The target is a bacterial HNH domain-containing protein: MSGTCELCGRERELTFHHLIPRTTHRNKWFKKNFTRDELNRGLDLCRDCHSAIHTFIPNEKHLGRDFNTREKLLEHPELARFVEWVAHRGGKQRYRMRGGAPRR

The starting binder is a nanobody (VHH) of 118 residues: EVQLVESGGGLVQPGRSLTLSCAASGFTISGYVMGWYRQAPGKQRELVAAIFDEFIFYADSVKGRFTISRDNAKNSIYLQMNSLRPEDTALYYCAAADWEGNDLKTYWGQGTQVTVSS

The two are predicted to dock like this:
């Protein structure tokens, strides 16, 4: 499903990121501290941003405990820098200068 | 099957250099954010460096000493570690996040030990 990435703002195919990762949903601490609705919250993200979250915050309990909102994710300095970088990189071509080669 | 295999670790004296390698199979690394991590005994695993196209990140503790690079033809990433210090002693891992069905999953290598001691 295509749409606007909720971190970088690019138009891409989207994947769903649980703000509290699904792998933690059966954990007693998470079950005690969050309702089912809160556990199911997430963001629609492009693959690059989704992958970057797990690169910079690889511990899923840490991710779900300390970075469980869009705002908290963007407070992570390295993730914020990646998101800004990718936002300006993603296919920003106004037009192609070279005309078409013959179709093959 | 996704596999990541680290190599290049060893025992070295302070001030020396090592090059770590991470060979990937089961996926093409150019489409992923790839990272080097390390874990010393009794400490949390920490991200050391990451690469995605020309985006490069280094932890403050290694800036200017370590260089991450990628070779798409060999489907591998590298970590050049110069001016090694005793506090760089750790088990070093490479990692990538990839999809398994509908779930994003982080794949880890087995790790390669770097020991810096006089």
């Amino acid at each position: 499903m295509s749409g606007t990435c909720e971190l970088c703002g690019r138009e891409r195919e989207l994947t769903f990121h649980h703000l509290i990762p699904r792998t933690t949903h059966r954990n007693k601490w998470f079950k005690k501290n969050f309702t089912r609705d809160e556990l199911n919250r997430g963001l629609d993200l492009c693959r690059d941003c989704h992958s970057a979250i797990h690169t910079f915050i690889p511990n899923e309990k840490h991710l779900g405990r300390d970075f469980n909102t869009r705002e908290k994710l963007l407070e992570h300095p390295e993730l914020a820098r990646f998101v800004e970088w990718v936002a300006h990189r993603g296919g920003k071509q106004r037009y192609r200068m070279r005309g078409g080669a013959p179709r093959r | 099957e996704v596999q990541l295999v680290e190599s290049g670790g060893g025992l070295v004296q302070p001030g020396r250099s090592l090059t770590l390698s991470c060979a990937a199979s089961g996926f093409t690394i150019s489409g992923y954010v790839m990272g080097w991590y390390r874990q010393a005994p009794g400490k949390q695993r920490e991200l050391v460096a990451a690469i995605f196209d020309e985006f490069i990140f280094y932890a403050d503790s290694v800036k200017g000493r370590f260089t991450i690079s990628r070779d798409n033809a060999k489907n591998s990433i590298y970590l050049q570690m110069n001016s090694l210090r005793p506090e760089d002693t750790a088990l070093y891992y490479c990692a990538a996040a990839d999809w398994e069905g509908n779930d994003l999953k982080t794949y880890w290598g087995q790790g390669t030990q770097v020991t810096v001691s006089s």

The site is mostly helical. Target Phe56, Phe82 and Trp85 offer an aromatic surface, met by binder Phe52, Phe55 and Phe57 in CDR2, the second of the three binding loops. A more polar stretch of the target, including Arg47, His50, Ser51 and His54, faces CDR3. Numbering is sequential along each chain, with no antibody scheme applied.

All structures and binding changes here are computed rather than measured. Each variant is built on the best design so far, the incumbent, and compared with it.

## Variant 1: Tyr32Leu and Phe55Trp

With Tyr32Leu in CDR1 and Phe55Trp in CDR2, the predicted interaction with the target is preserved. Leucine cannot make the tyrosine's hydrogen bond to target Arg47. Tryptophan still lies against target Phe56, Phe82 and Trp85, but leaves Arg81. The pose shifts, and binder Ile56 loses its backbone hydrogen bond to that arginine. The larger ring may offset these losses, though the pair cannot be separated. The starting design remains the incumbent.

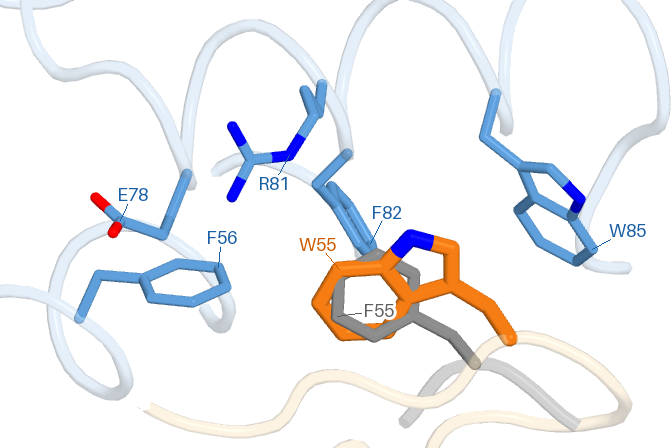
Phe55Trp, with the old side chain in gray, the new one in orange, and target Phe56, Arg81, Phe82 and Trp85 in blue. The close-ups each come from a single predicted structure, whose polar contacts are dashed; a bond that most other predictions lack is treated as absent in the text.

## Variant 2: Glu54Ile and Thr106Asp

Predicted affinity for Glu54Ile in CDR2 with Thr106Asp in CDR3 is severely compromised. Beforehand, binder Glu54 only grazes target Trp85 and Arg89, and binder Thr106 hardly reaches target His54. The variant cannot be placed reliably on the target, so its contacts are unknown, and such slight original contacts do not explain the loss. Neither substitution is kept.

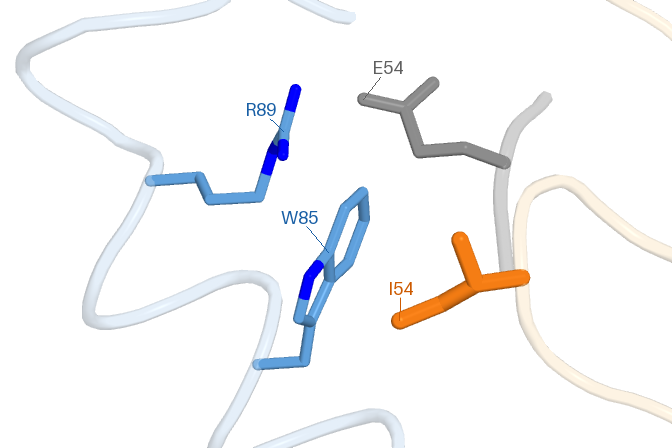
Glu54Ile, shown with target Trp85 and Arg89.

## Variant 3: Phe55Val and Trp99Tyr

Together, Phe55Val in CDR2 and Trp99Tyr in CDR3 hurt modelled binding. Where phenylalanine spans target Phe56, Arg81, Phe82 and Trp85, valine reaches only Trp85. Tyrosine gives up the tryptophan's packing against target His50 but hydrogen-bonds to target Ser51 and the Arg47 backbone, and the pose moves. Lost aromatic packing plausibly outweighs the new bonds. The incumbent stands.

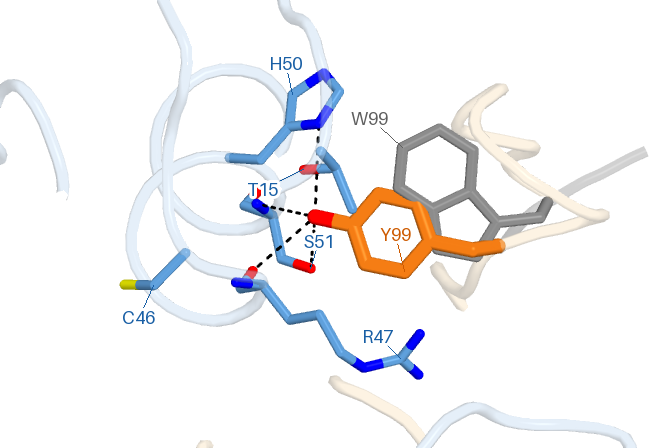
Trp99Tyr beside target Thr15, Arg47, His50 and Ser51.

## Variant 4: Ile29Val and Trp99Thr

In the variant carrying Ile29Val and Trp99Thr, the computed interaction is strengthened. Binder position 29, in CDR1, has no lasting target contact with either side chain. In CDR3, threonine keeps the contact with target His50 while giving up target Thr15 and Arg47. The contacts do not explain the gain, although a small polar residue may be easier to accommodate on this polar stretch. Both substitutions pass into the new incumbent.

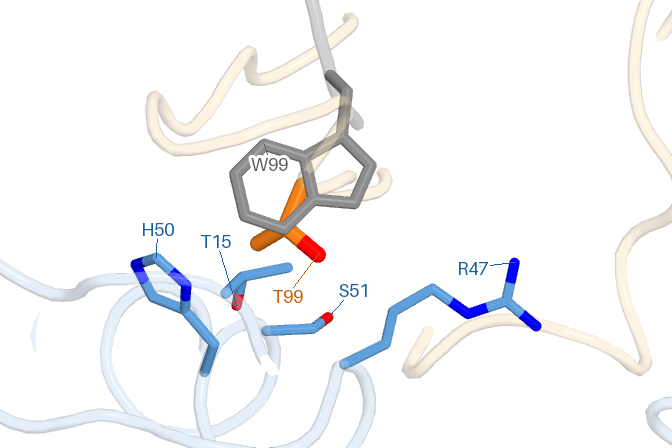
Trp99Thr beside target Thr15, Arg47, His50 and Ser51.

## Variant 5: Ile56Leu

Expected affinity for Ile56Leu is essentially unaltered. This CDR2 residue hydrogen-bonds to target Arg81 through its backbone, which leucine does too. A bond made by the main chain is probably indifferent to so conservative an exchange of side chains. The incumbent keeps Ile56.

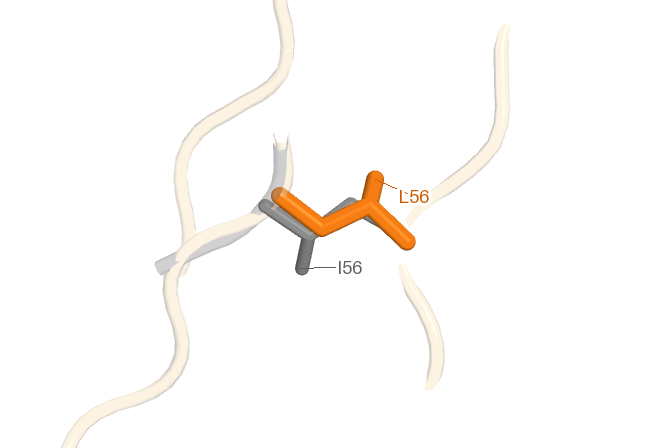
Ile56Leu, with no target residue near enough to be drawn.

## Variant 6: Glu54Asp

Glu54Asp, in CDR2, hurts predicted binding. Glutamate only brushes target Trp85 and Arg89, whereas the shorter aspartate forms a salt bridge with Arg89. That apparent gain does not account for the result. In general, charged groups must shed water to pair, so a new salt bridge need not be a net benefit. The substitution is dropped.

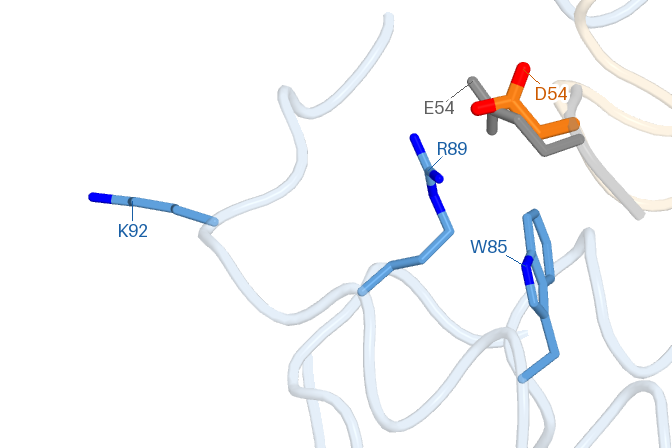
Glu54Asp near target Trp85, Arg89 and Lys92.

## Variant 7: Ala97Leu

In the Ala97Leu variant, the modelled interaction is preserved. Alanine, in CDR3, rests against target Ser51 and makes a backbone hydrogen bond to it. Leucine keeps the packing and reaches target His54, but loses the bond. As the pose shifts, binder Phe52 trades target Asp48 and Trp85 for Ala52 and Thr55. The added bulk seems to rearrange the interface without improving it, and the binder retains Ala97.

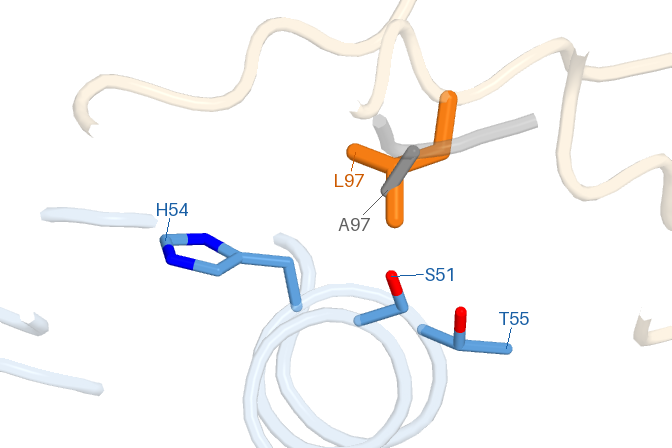
Ala97Leu with target Ser51, His54 and Thr55.

## Variant 8: Phe52Trp and Leu104His

Computed affinity for Phe52Trp in CDR2 with Leu104His in CDR3 is compromised. Tryptophan retains packing against target Asp48, Phe82 and Trp85, extends to Val86 and Gly91, and hydrogen-bonds to Asp48. Histidine stays against target His54, as leucine does, and adds hydrogen bonds to it and to target Glu60.

Elsewhere, however, binder Asp53 loses its salt bridge with target Arg89, and binder Ile56 its backbone bond to target Arg81. The local gains may come at too high a cost to the rest of CDR2. Neither change is kept.

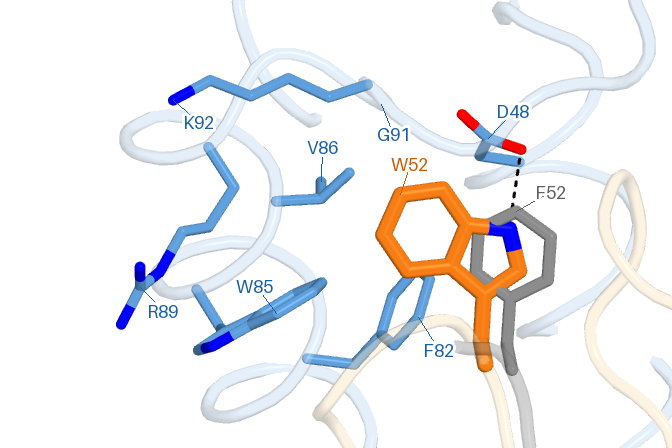
Phe52Trp among target Asp48, Phe82, Trp85, Val86, Arg89 and Gly91.

## Variant 9: Gly31Ala and Phe55Met

Gly31Ala in CDR1 and Phe55Met in CDR2 together reduce predicted binding. The glycine's backbone hydrogen bond to target Arg47 disappears with alanine. Methionine still covers target Arg81, Phe82 and Trp85 but misses Phe56, and binder framework residue Leu47 parts from target Thr55. A flexible chain may be a poor replacement for a flat ring, but the lost hydrogen bond could equally be responsible. The incumbent is unchanged.

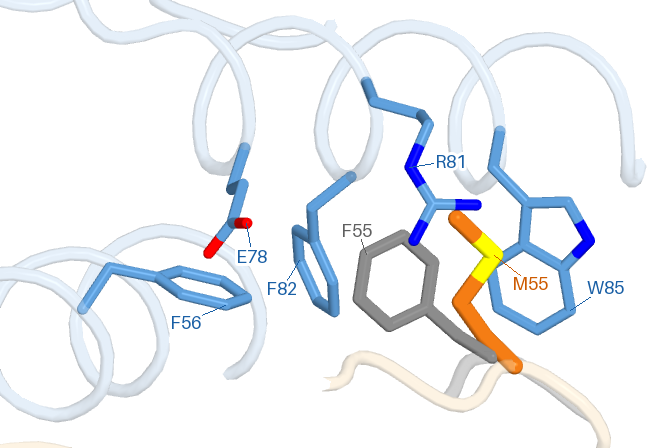
Phe55Met with target Phe56, Arg81, Phe82 and Trp85.

## Variant 10: Val33Ile

With Val33Ile, the predicted interaction is strengthened. Valine, in CDR1, sits against target Ala52, Thr55 and Phe82, and isoleucine keeps these partners while adding Ser51. Both side chains branch at the beta carbon, so the extra carbon probably fills a small gap without disturbing the existing fit. Because it is the only substitution, the gain can be assigned to it. This variant becomes the incumbent.

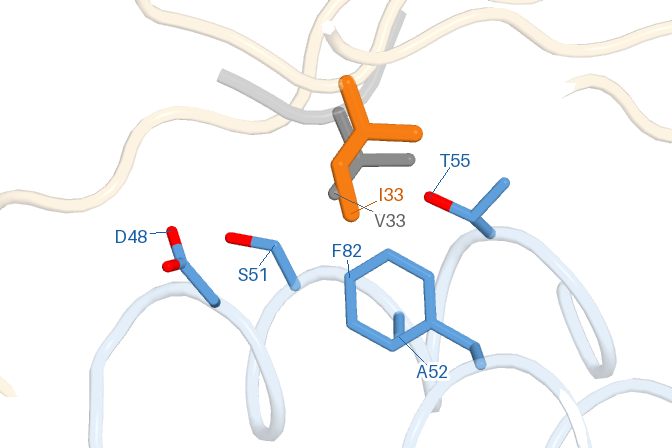
Val33Ile with target Ser51, Ala52, Thr55 and Phe82.

## Variant 11: Glu54Trp and Phe55Val

Modelled affinity for the CDR2 pair Glu54Trp and Phe55Val is severely compromised. Binder Glu54 now lies against target Trp85, and tryptophan finds no further partner. Valine again abandons target Phe56, Arg81 and Phe82, while binder Asn102 loses its hydrogen bond to the backbone of target Phe16. The echo of variant 3 suggests that the ring at binder position 55 matters, although Phe55Val is not tested alone. Both changes are discarded.

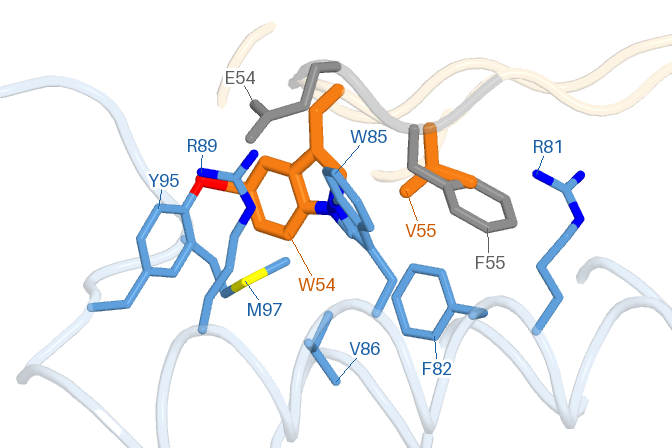
Phe55Val and Glu54Trp with target Arg81, Phe82, Trp85 and Arg89.

## Variant 12: Glu54Asp

Tried on the incumbent that now carries Ile33, Glu54Asp neither helps nor hurts predicted binding. Shortening this CDR2 side chain reduces its packing against target Trp85 to a glancing touch, and no salt bridge with target Arg89 appears. The same substitution is unfavorable in variant 6, so its computed effect appears to depend on the surrounding design. The binder keeps Glu54.

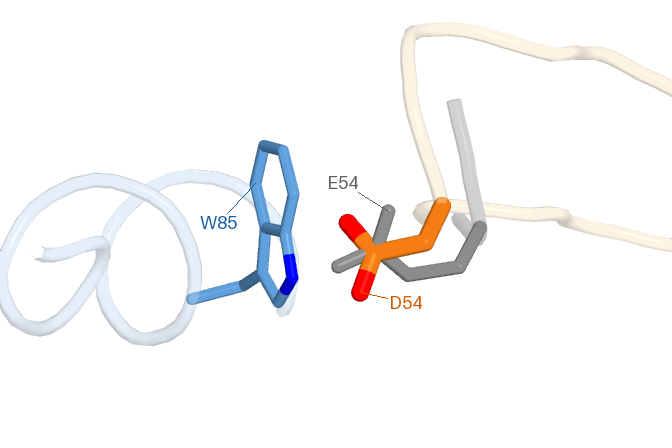
Glu54Asp beside target Trp85.

## Variant 13: Phe57Asn and Asn102Tyr

In the variant with Phe57Asn in CDR2 and Asn102Tyr in CDR3, the computed interaction is preserved. Asparagine at 57 maintains the ring's contacts with target Phe56 and Glu78 and adds hydrogen bonds to target Glu78 and Arg81. Tyrosine at 102 loses both the packing and the hydrogen bond to target Phe16, and the pose shifts. A gain in one loop may cancel a loss in the other. Neither is carried forward.

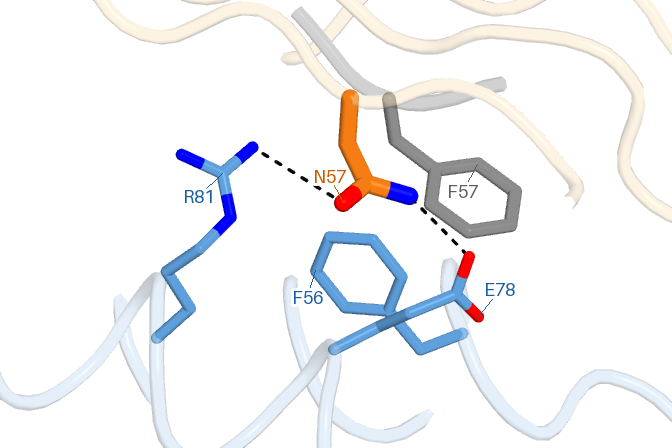
Phe57Asn with target Phe56, Glu78 and Arg81.

## Variant 14: Ala97Ser and Gly101Ala

Predicted affinity for Ala97Ser with Gly101Ala, both in CDR3, is about the same. Serine rests against target Ser51 as alanine does, and its hydroxyl gains no hydrogen bond to the target. Binder position 101 loses only a marginal contact with target Thr15. So little change at the interface fits the neutral result, and the incumbent stays.

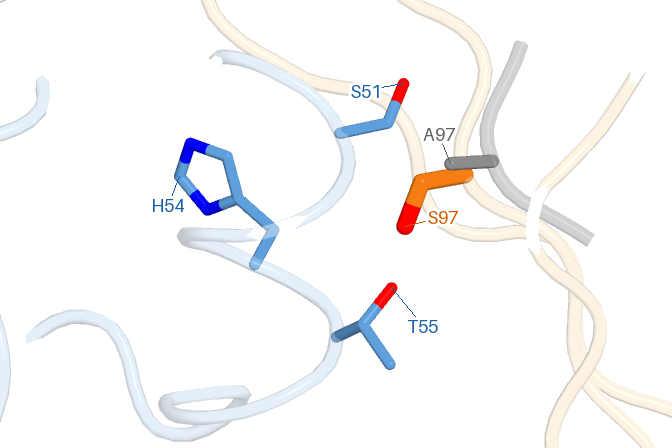
Ala97Ser with target Ser51, His54 and Thr55.

## Variant 15: Glu100Asp and Asp103Tyr

The CDR3 substitutions Glu100Asp and Asp103Tyr together neither help nor hurt modelled binding. Position 100 loses a faint contact with target Arg47. At 103, tyrosine still lies against target Arg22, but a hydrogen bond replaces the salt bridge, and the bond to target His18 is lost. Meanwhile binder Asp98 gains a salt bridge with target Arg47, which may compensate. The pair is not adopted.

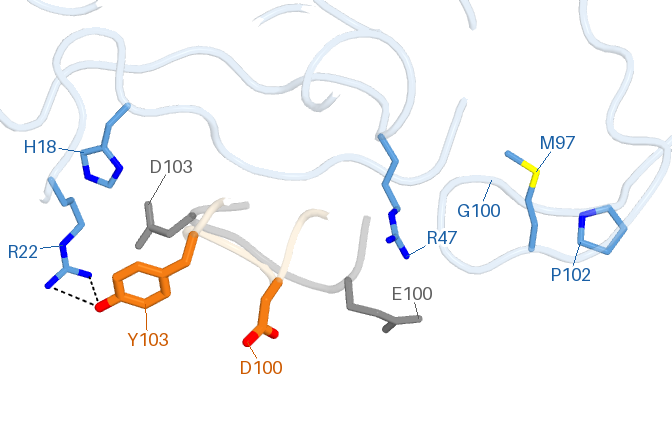
Asp103Tyr and Glu100Asp with target His18, Arg22 and Arg47.

## Variant 16: Leu104Ala and Thr106Ile

With Leu104Ala and Thr106Ile in CDR3, the predicted interaction is strengthened. Alanine lets go of target His50 but stays against His54. Threonine at 106 has no persistent contact, whereas isoleucine packs against target His54 and Pro58, and binder Thr99 also gains target Ser51. A nonpolar side chain plausibly suits the histidine and proline rings, and the smaller residue at 104 may let the loop settle, though their contributions cannot be separated. Both are kept.

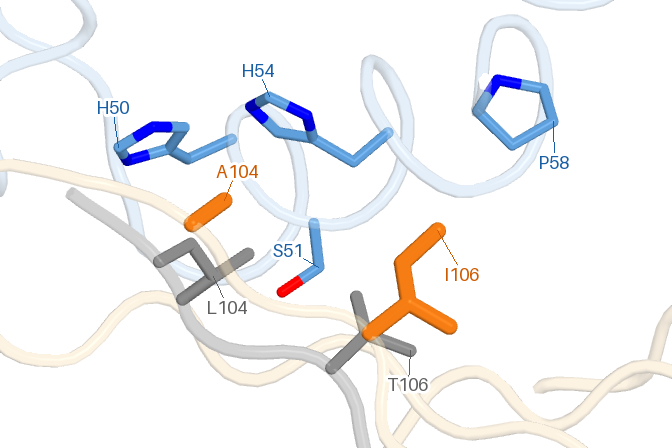
Leu104Ala and Thr106Ile with target His50, Ser51, His54 and Pro58.

## The resulting design

The best design overall is variant 16, which carries Ile29Val, Val33Ile, Trp99Thr, Leu104Ala and Thr106Ile and is predicted to bind far better than the start, with a confidently modelled interface. Its sequence is: EVQLVESGGGLVQPGRSLTLSCAASGFTVSGYIMGWYRQAPGKQRELVAAIFDEFIFYADSVKGRFTISRDNAKNSIYLQMNSLRPEDTALYYCAAADTEGNDAKIYWGQGTQVTVSS

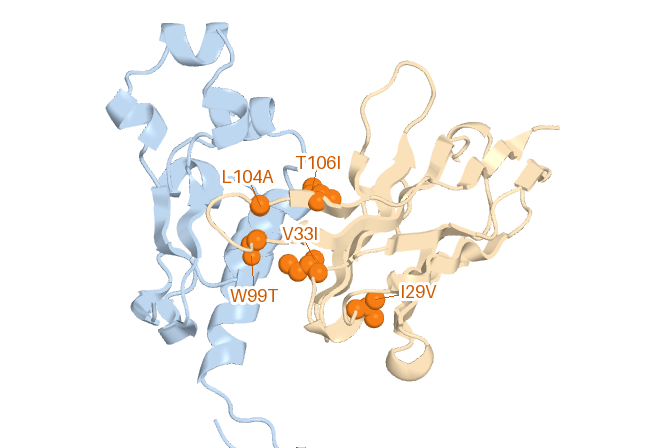
The final complex, with the target in pale blue, the binder in pale orange and the side chains that differ from the start as orange spheres.

## What the target wants

On the target's aromatic surface, the predictions favor phenylalanines at binder positions 52 and 55, supported by the salt bridge from binder Asp53 to target Arg89 and the backbone bond from binder Ile56 to target Arg81. Tryptophan at 55 and asparagine at 57 appear tolerable within their pairs. The clearest single preference is for isoleucine over valine at binder position 33, against target Ser51, Ala52, Thr55 and Phe82.

Along target His50, Ser51, His54 and Pro58, the favored CDR3 combines small residues at 97, 99 and 104 with a nonpolar isoleucine at 106. Binder Tyr32 and Asp103 engage target Arg47 and Arg22 respectively, though variants replacing them hold level. Binder framework residues Tyr37 and Leu47, never varied, cover target Thr55, Phe56 and Pro58.

The predictions disfavor variants with valine or methionine at binder position 55, as well as Phe52Trp with Leu104His and Glu54Ile with Thr106Asp, although all of this evidence comes from paired changes. Aspartate at 54 brings no predicted benefit. Overall, they favor adjustments to packing that leave the CDR2 contacts intact over the addition of hydrogen bonds or salt bridges.